Fitting a nanobody to a head-tail joining protein

The surface this nanobody covers combines a greasy stretch of helix, a loop bearing a phenylalanine, and strands dotted with charged side chains. It belongs to a head-tail joining protein from Nitratidesulfovibrio. Every structure and change in binding described here comes from a computer model's assessment of predicted interfaces, not from measurement.

The target sequence is: MNLRDRVRADSARIFASPFAVPVAFIPCDGPAISVRGIWREGEQLVDAGDYLQVSSAAISLTVRRADLGHRLPVIGEDRVEFEGAAYTVADVQPKHPDLWEIRLHRRQA

The starting nanobody is: QVQLVESGGGLVQAGGSLRLACIASGRTSSIIPIAWFRQAPGKEREFVAAIMWNNRRTYYGESVKGRFTISRDNAKNTVYLQMNRLKPEDTAVYFCAALVDLLDSPSDEPFEWFWGQGTQVTVSS

Here is the predicted structure of the unmutated complex.
């Protein structure tokens, strides 16, 4: 009963939880910002004539817009560092008004 | 949608072991972690353990650290909770839960917990 009374997850609690990871978000025009985000790695599914095909690791980072001062991440310019690796912002999807879903490409060393 | 089915609960003497399983189905690629929670009669729900879906990092509640181990089988969408050195205070209904990213679906909520039905664990003294 009370274990099933809430299926919705509070975003503030999720971003404070261990399930959100600390990253450095590096704007092209300002100092790095330490934020917590939801990091997902998955295989990108591409349409190859009705077959599911893995082409590359799809990397996304979801952060609260407020944690970036409501600044829109700049594609191709802003960077992210996580666990010793560097990434460039490849896309930003504003699917939720309070969040940025950021697609990342791993940078070459 | 994600659906979860638990199994493996039962009655065991103190000091014994049980292994719980949580089988996930549906849109499992949207899972962030799978977690176990427990609730004893008259008590609030308590976090037990979690495993991140994509990188296998694990997290434990303080009361179970060192005694319980959470793991995932890649070939199956199954998460296990190995419970060793069980104590009477571990008696509870254990729930498997998945935190799911809903940003790719028509939903007002960006994240949602999906819960299993629960499985009873009873540890006799």
């Amino acid at each position: 009963m009370n274990l099933r009374d809430r299926v919705r997850a509070d975003s503030a609690r999720i971003f404070a939880s261990p399930f959100a990871v600390p990253v450095a978000f590096i704007p092209c025009d300002g100092p790095a910002i330490s934020v917590r985000g939801i990091w997902r790695e998955g295989e990108q599914l591409v349409d190859a004539g009705d077959y599911l095909q893995v082409s590359s690791a799809a990397i996304s980072l979801t952060v609260r817009r407020a944690d970036l001062g409501h600044r829109l991440p700049v594609i191709g310019e802003d960077r992210v560092e996580f666990e010793g690796a560097a990434y460039t912002v490849a896309d930003v999807q504003p699917k939720h008004p309070d969040l940025w879903e950021i697609r990342l490409h791993r940078r070459q060393a | 949608q994600v659906q979860l089915v638990e199994s493996g609960g039962g009655l065991v003497q103190a000091g014994g072991s049980l292994r719980l399983a949580c089988i996930a189905s549906g849109r499992t690629s949207s899972i962030i972690p799978i977690a176990w929670f427990r609730q004893a009669p008259g008590k609030e729900r308590e976090f037990v353990a979690a495993i991140m879906w994509n990188n296998r990092r694990t997290y434990y509640g303080e009361s179970v650290k060192g005694r319980f181990t959470i793991s995932r089988d890649n070939a199956k969408n199954t998460v296990y909770l190995q419970m060793n050195r069980l104590k009477p205070e571990d008696t509870a209904v254990y729930f498997c839960a998945a935190l799911v990213d809903l940003l790719d679906s028509p939903s007002d909520e960006p994240f949602e917990w999906f819960w299993g039905q629960g499985t009873q664990v009873t540890v006799s003294s």

Residues are numbered sequentially along each chain, without an antibody numbering scheme. Mutations are always in the nanobody, and target residues are identified as such. Each variant is built on and compared with the parent, the best design so far.

What does Ala50→Arg do? This CDR2 alanine rests against the target's Phe19. The result is a predicted loss, and the model cannot place the variant with confidence. A long, charged side chain probably fits poorly where a methyl group meets an aromatic ring.

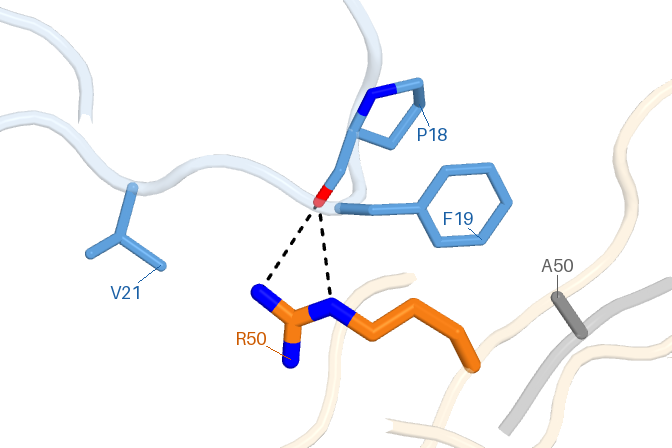
Ala50→Arg beside the target's Pro18, Phe19 and Val21, with the old side chain gray, the new one orange and target residues blue. Throughout, dashed lines are the polar contacts of just the one model drawn; the discussion ignores those that don't recur across predictions.

How does Asn54→Thr + Asp101→Pro + Glu109→Tyr fare? Asn54 in CDR2 grazes the target's Arg40 and Glu41. In CDR3, Asp101 forms a salt bridge with that arginine, and Glu109 lies against the target's Arg8. The modelled interaction gets weaker. All three new residues find contacts, but the salt bridge disappears, as does a backbone hydrogen bond from Ser29 in CDR1 to the target's Arg40. No single mutation can be blamed.

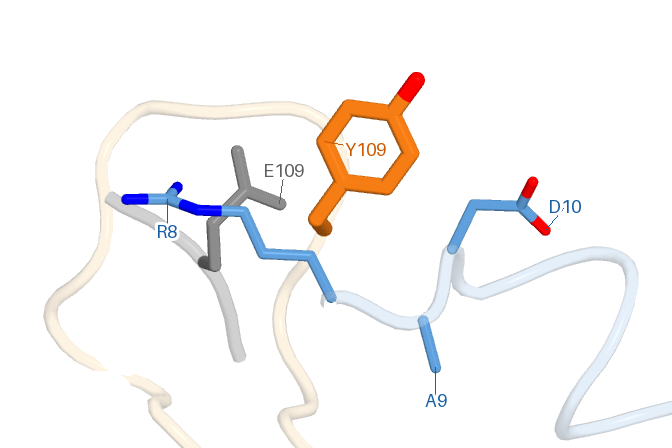
Glu109→Tyr with the target's Arg8, Ala9 and Asp10.

What about Asp101→Leu alone? It replaces the acid paired with the target's Arg40. Predicted binding is about the same, and the parent stays. Leucine settles against the target's Thr62, while the Ser29 hydrogen bond and Asp104's salt bridge to the target's Lys95 also go. New packing may offset the lost polar contacts.

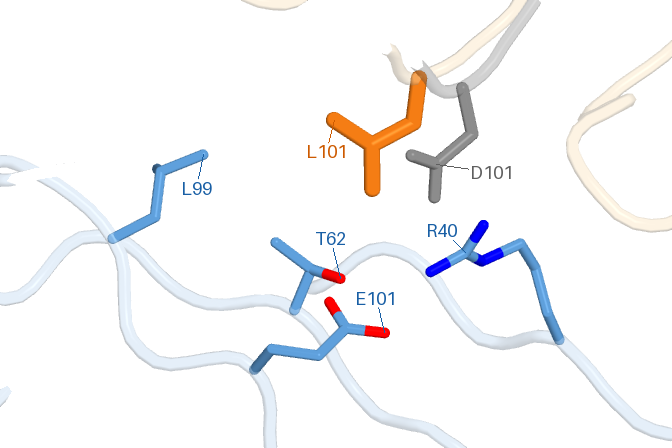
Asp101→Leu among the target's Arg40, Thr62, Leu99 and Glu101.

What comes of Ile32→Val + Pro33→Tyr + Phe111→Ile? The two CDR1 residues touch the target's Ile38 and Phe19, respectively. Phe111 in CDR3 nestles among the target's Ile14, Phe15, Ile38 and Leu99, with a backbone hydrogen bond to its Ala9. The predicted loss is large, and no reliable pose emerges. Reshaping so much hydrophobic packing at once likely spoils the fit.

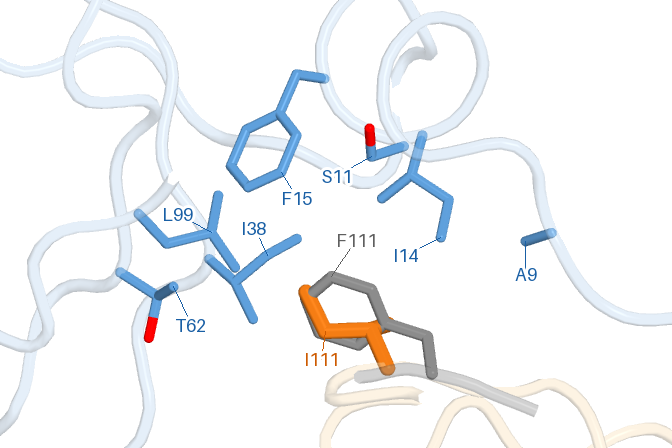
Phe111→Ile with target residues including Ile14, Phe15, Ile38 and Leu99.

What happens with Ile31→Val + Asn55→Ile + Pro106→Asp? These residues, one in each CDR, make no consistent contact with the target. The modelled interface improves, and this variant becomes the parent. Val31 brushes the target's Arg40, Ile55 brushes its Val21 and Trp39, and Asp106 stays out of contact. The nanobody's Leu103 also reaches the target's Leu99. Extra nonpolar contact may help, but these light touches neither fully explain the gain nor single out a mutation.

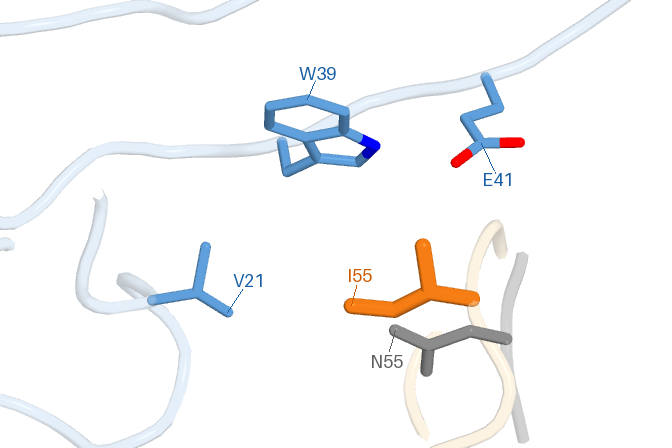
Asn55→Ile near the target's Val21, Trp39 and Glu41.

What is the effect of Trp113→Asp? This CDR3 tryptophan lies against the target's Ala9 and Phe19, and its backbone hydrogen-bonds to the target's Val7. The mutation is predicted to diminish binding. Aspartate finds a salt bridge with the target's Arg13, but the nanobody shifts, the backbone bond goes, and Ala50 and Met52 leave the target's Phe19. The broad ring seems to hold an arrangement that a charge pair cannot.

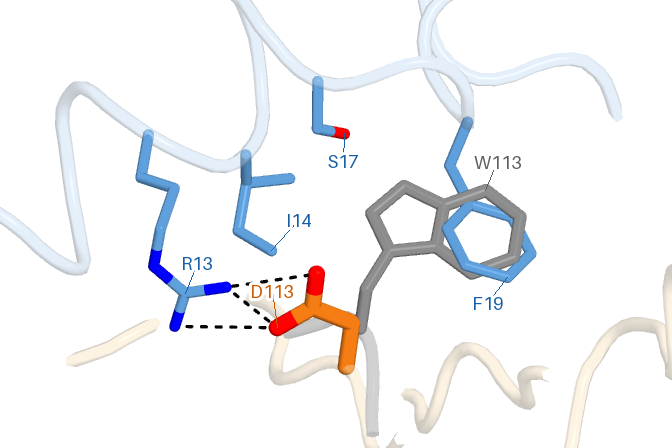
Trp113→Asp with the target's Arg13, Ile14, Ser17 and Phe19, the old binder laid onto the new pose.

How about Met52→Val? Met52 in CDR2 is another partner of the target's Phe19. This one gives a predicted loss. Valine makes no lasting contact, probably because its short, branched side chain lacks methionine's reach.

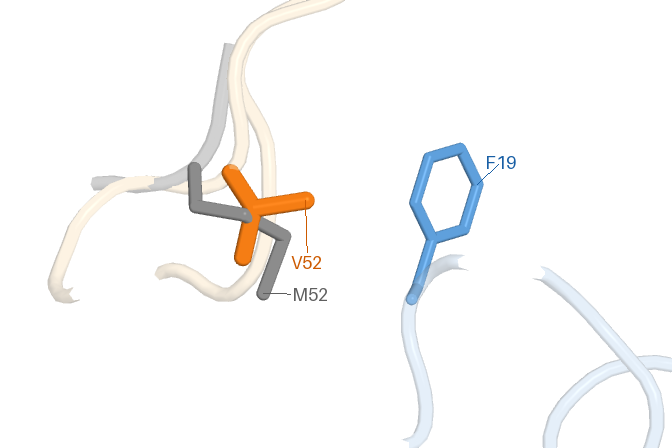
Met52→Val beside the target's Phe19.

Where does Ile32→Tyr + Asn54→Asp + Leu103→Gln lead? Ile32 meets the target's Ile38, Asn54 skims its Arg40 and Glu41, and Leu103 in CDR3 rests on its Lys95, His96 and Leu99. The modelled interface deteriorates sharply, leaving no trustworthy pose. Extra bulk at 32, a charge at 54 or polarity at 103 could each be responsible.

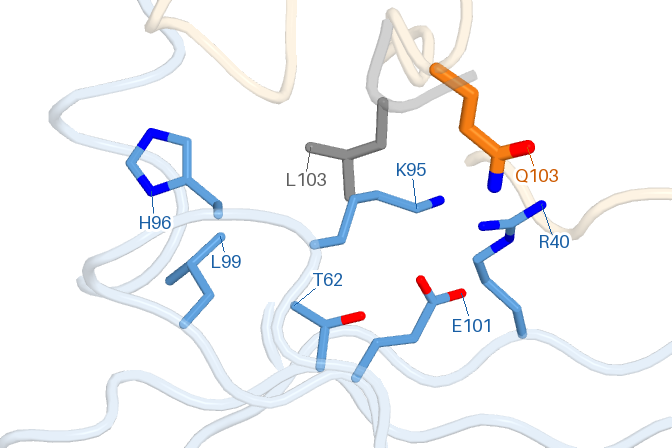
Leu103→Gln with target residues including Lys95, His96 and Leu99.

What does Leu99→Ile change? The nanobody's Leu99, in CDR3, sits against the target's Ile14. Although the two side chains are isomers, the predicted loss is large. Isoleucine keeps that contact and adds the target's Phe19, but the pose moves, pulling Ile32 off the target's Ile38 and Ala50 off its Phe19. Branching closer to the backbone may be enough to disturb a tightly fitted region.

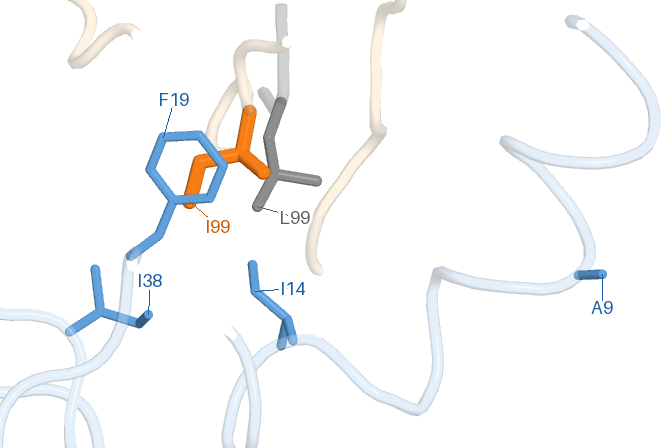
Leu99→Ile with the target's Ala9, Ile14, Phe19 and Ile38.

How does Phe111→Val play out? In this parent, the ring contacts the target's Phe15, Ile38 and Leu99. The modelled interaction gets much weaker, and the variant's placement is uncertain. Here the position is changed alone, so the result suggests that the target's hydrophobic pocket needs more filling than valine offers.

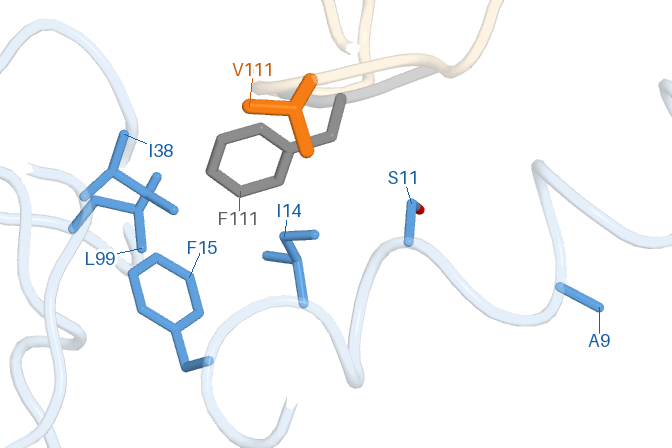
Phe111→Val with target residues including Ile14, Phe15, Ile38 and Leu99.

What follows from Asn54→Ser? The asparagine only just reaches the target's Arg40 and Glu41. The mutation is predicted to boost binding and is carried forward. Serine lies against both residues and hydrogen-bonds to the backbone of that glutamate, while neighboring Ile55 settles onto the target's Trp39. A compact polar side chain seems to let CDR2 sit closer.

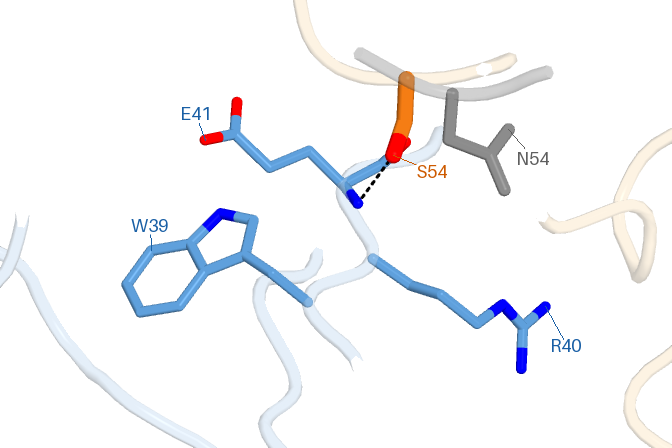
Asn54→Ser with the target's Trp39, Arg40 and Glu41.

And Ile55→Val? The isoleucine now leans on the target's Trp39. There is a predicted gain, making this the new parent. Valine touches both Trp39 and Phe82 of the target, Ser54 joins it on that tryptophan, and Arg57 reaches the target's Val21. Farther away, framework residue Trp115 gains a backbone hydrogen bond with the target's Asp5. Trimming one carbon probably lets the loop seat more snugly while staying hydrophobic.

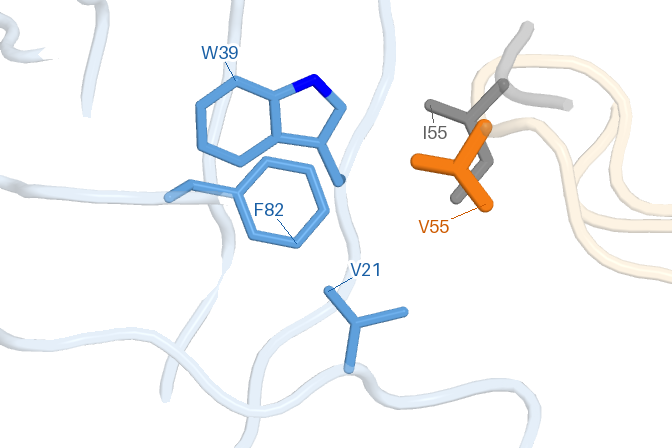
Ile55→Val with the target's Val21, Trp39 and Phe82.

What does Ser29→Gly bring? Ser29 uses its backbone to hydrogen-bond with the target's Arg40. The modelled interaction is essentially unchanged, so the parent is kept. Glycine makes the same bond, which suggests the side chain matters little. Trp115's backbone bond and Glu112's packing on the target's Arg6 drop out without evident cost.

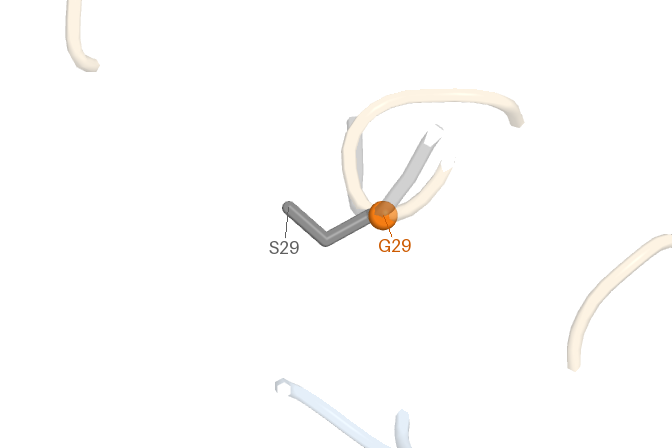
Ser29→Gly, with no target residue close enough to be drawn.

How does the model judge Ser54→Ala + Val55→Leu + Glu112→Thr? Ser54 bonds to the backbone of the target's Glu41, Val55 touches its Trp39 and Phe82, and Glu112 in CDR3 forms a salt bridge with its Arg6. The combination is predicted to diminish binding greatly. Leucine keeps both aromatic partners, but alanine cannot make the hydrogen bond and threonine gives up the salt bridge. Losing polar links in two separate places is a plausible cause, though their shares are unknown.

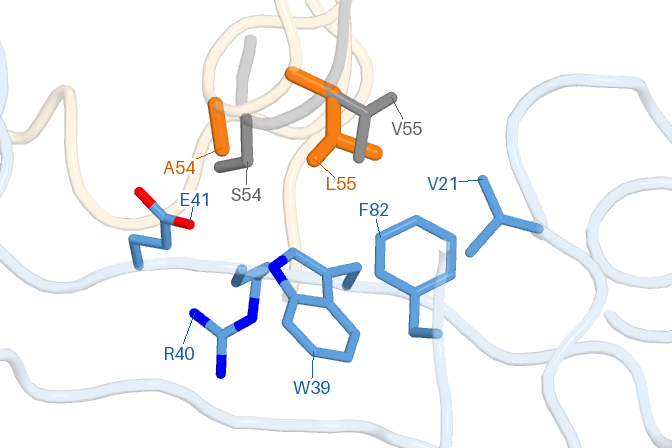
Ser54→Ala and Val55→Leu with the target's Val21, Trp39, Arg40, Glu41 and Phe82.

What results from Ser54→Asp + Leu103→Ser + Phe111→Trp? Ser54 lies along the target's Trp39, Arg40 and Glu41, Leu103 covers its Thr62, Leu99 and Glu101, and Phe111 occupies the hydrophobic pocket. A large predicted loss follows, with a shifted pose. Asp54 sits against the target's like-charged Glu41 without the hydrogen bond, and Ser103 hardly makes contact. Trp111 stays in the pocket but loses the target's Ile38 and the backbone bond to its Ala9. Any of these could contribute.

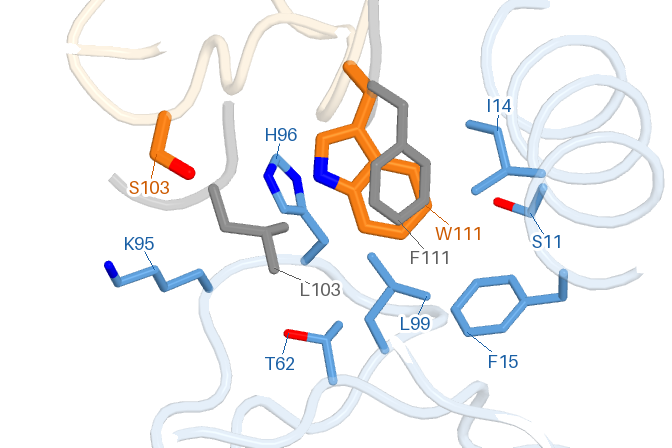
Phe111→Trp and Leu103→Ser with target residues including Ile14, Phe15, Thr62, Lys95 and His96.

What does Pro110→Gly do? This CDR3 proline rests on the target's His96 and Leu99. The modelled interface deteriorates. Glycine makes no stable contact, Asp104 loses its salt bridge to the target's Lys95, and Glu109 leaves its Arg8. Proline likely both supplies packing and stiffens the loop.

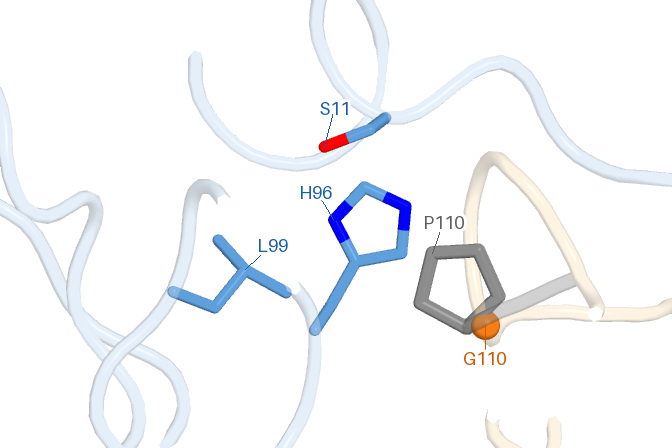
Pro110→Gly with the target's Ser11, His96 and Leu99.

How does Ser29→Pro + Met52→Glu + Phe111→Gly turn out? Ser29 bonds to the target's Arg40, Met52 meets its Phe19, and Phe111 fills the pocket. The modelled interaction gets far weaker, with no dependable pose. An emptied pocket and a charge beside the target's Phe19 are likely culprits, consistent with the single mutations at 111 and 52.

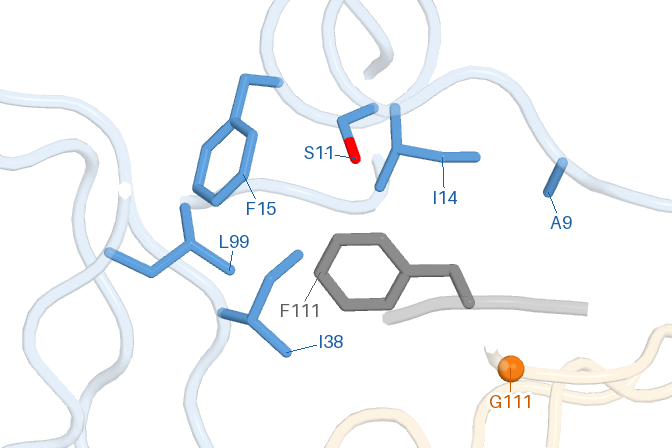
Phe111→Gly with target residues including Ile14, Phe15, Ile38 and Leu99, the variant laid onto the earlier design's pose.

What about Tyr59→Ile + Leu99→Phe + Asp101→Lys? Tyr59 in CDR2 lies on the target's Pro18 and Phe19, hydrogen-bonding to the proline's backbone. The nanobody's Leu99 touches the target's Ile14, and Asp101 pairs with its Arg40. The predicted loss is steep. Ile59 keeps the packing but not the hydrogen bond, and Phe99 adds contact with the target's Ala9. Lys101 pairs with the target's Glu101 but sits near its positive Arg40. The lost bond, added bulk and charge repulsion cannot be disentangled.

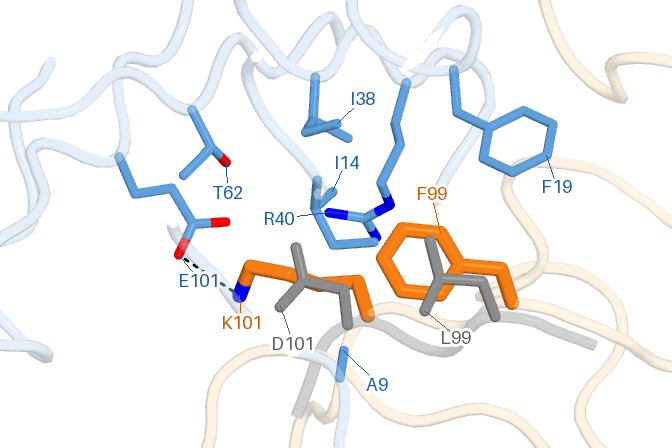
Asp101→Lys and Leu99→Phe with target residues including Ala9, Ile14, Arg40 and Glu101.

The best design overall is the parent established by Ile55→Val. Relative to the start it carries Ile31→Val + Asn54→Ser + Asn55→Val + Pro106→Asp. Its predicted gain is large, though confidence in the modelled interface is only moderate.

Its sequence is: QVQLVESGGGLVQAGGSLRLACIASGRTSSVIPIAWFRQAPGKEREFVAAIMWSVRRTYYGESVKGRFTISRDNAKNTVYLQMNRLKPEDTAVYFCAALVDLLDSDSDEPFEWFWGQGTQVTVSS

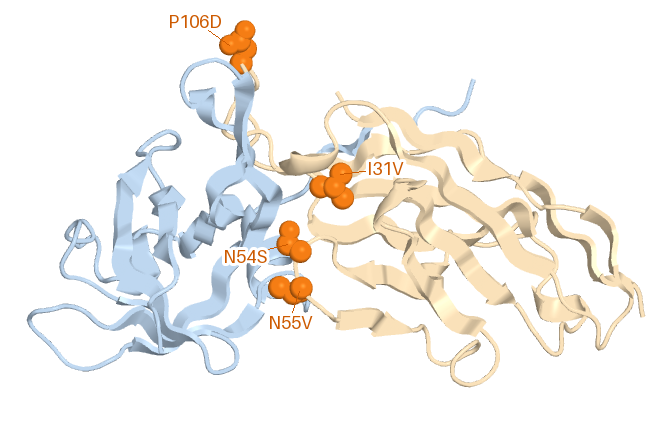
The whole final complex, with the target pale blue, the binder pale orange and side chains that differ from the start as orange spheres.

The predictions favor a binder that preserves a closely fitted hydrophobic core. That means phenylalanine at 111 for the pocket lined by the target's Ile14, Phe15, Ile38 and Leu99, with rigid Pro110 beside it and leucine at 99 against the target's Ile14. Around the target's Phe19, they favor small Ala50, long Met52 and aromatic Trp113.

Along the target's Trp39, Arg40 and Glu41, the model prefers compact residues: serine at 54 to bond with the backbone, and valine at 55 to meet the aromatic rings. Ser29 and Asp101 look more negotiable, tolerating glycine and leucine respectively. The predictions argue against putting charges beside the target's Phe19, shrinking the core side chains, loosening CDR3 with glycine at 110, or assuming that isoleucine can stand in for leucine at 99.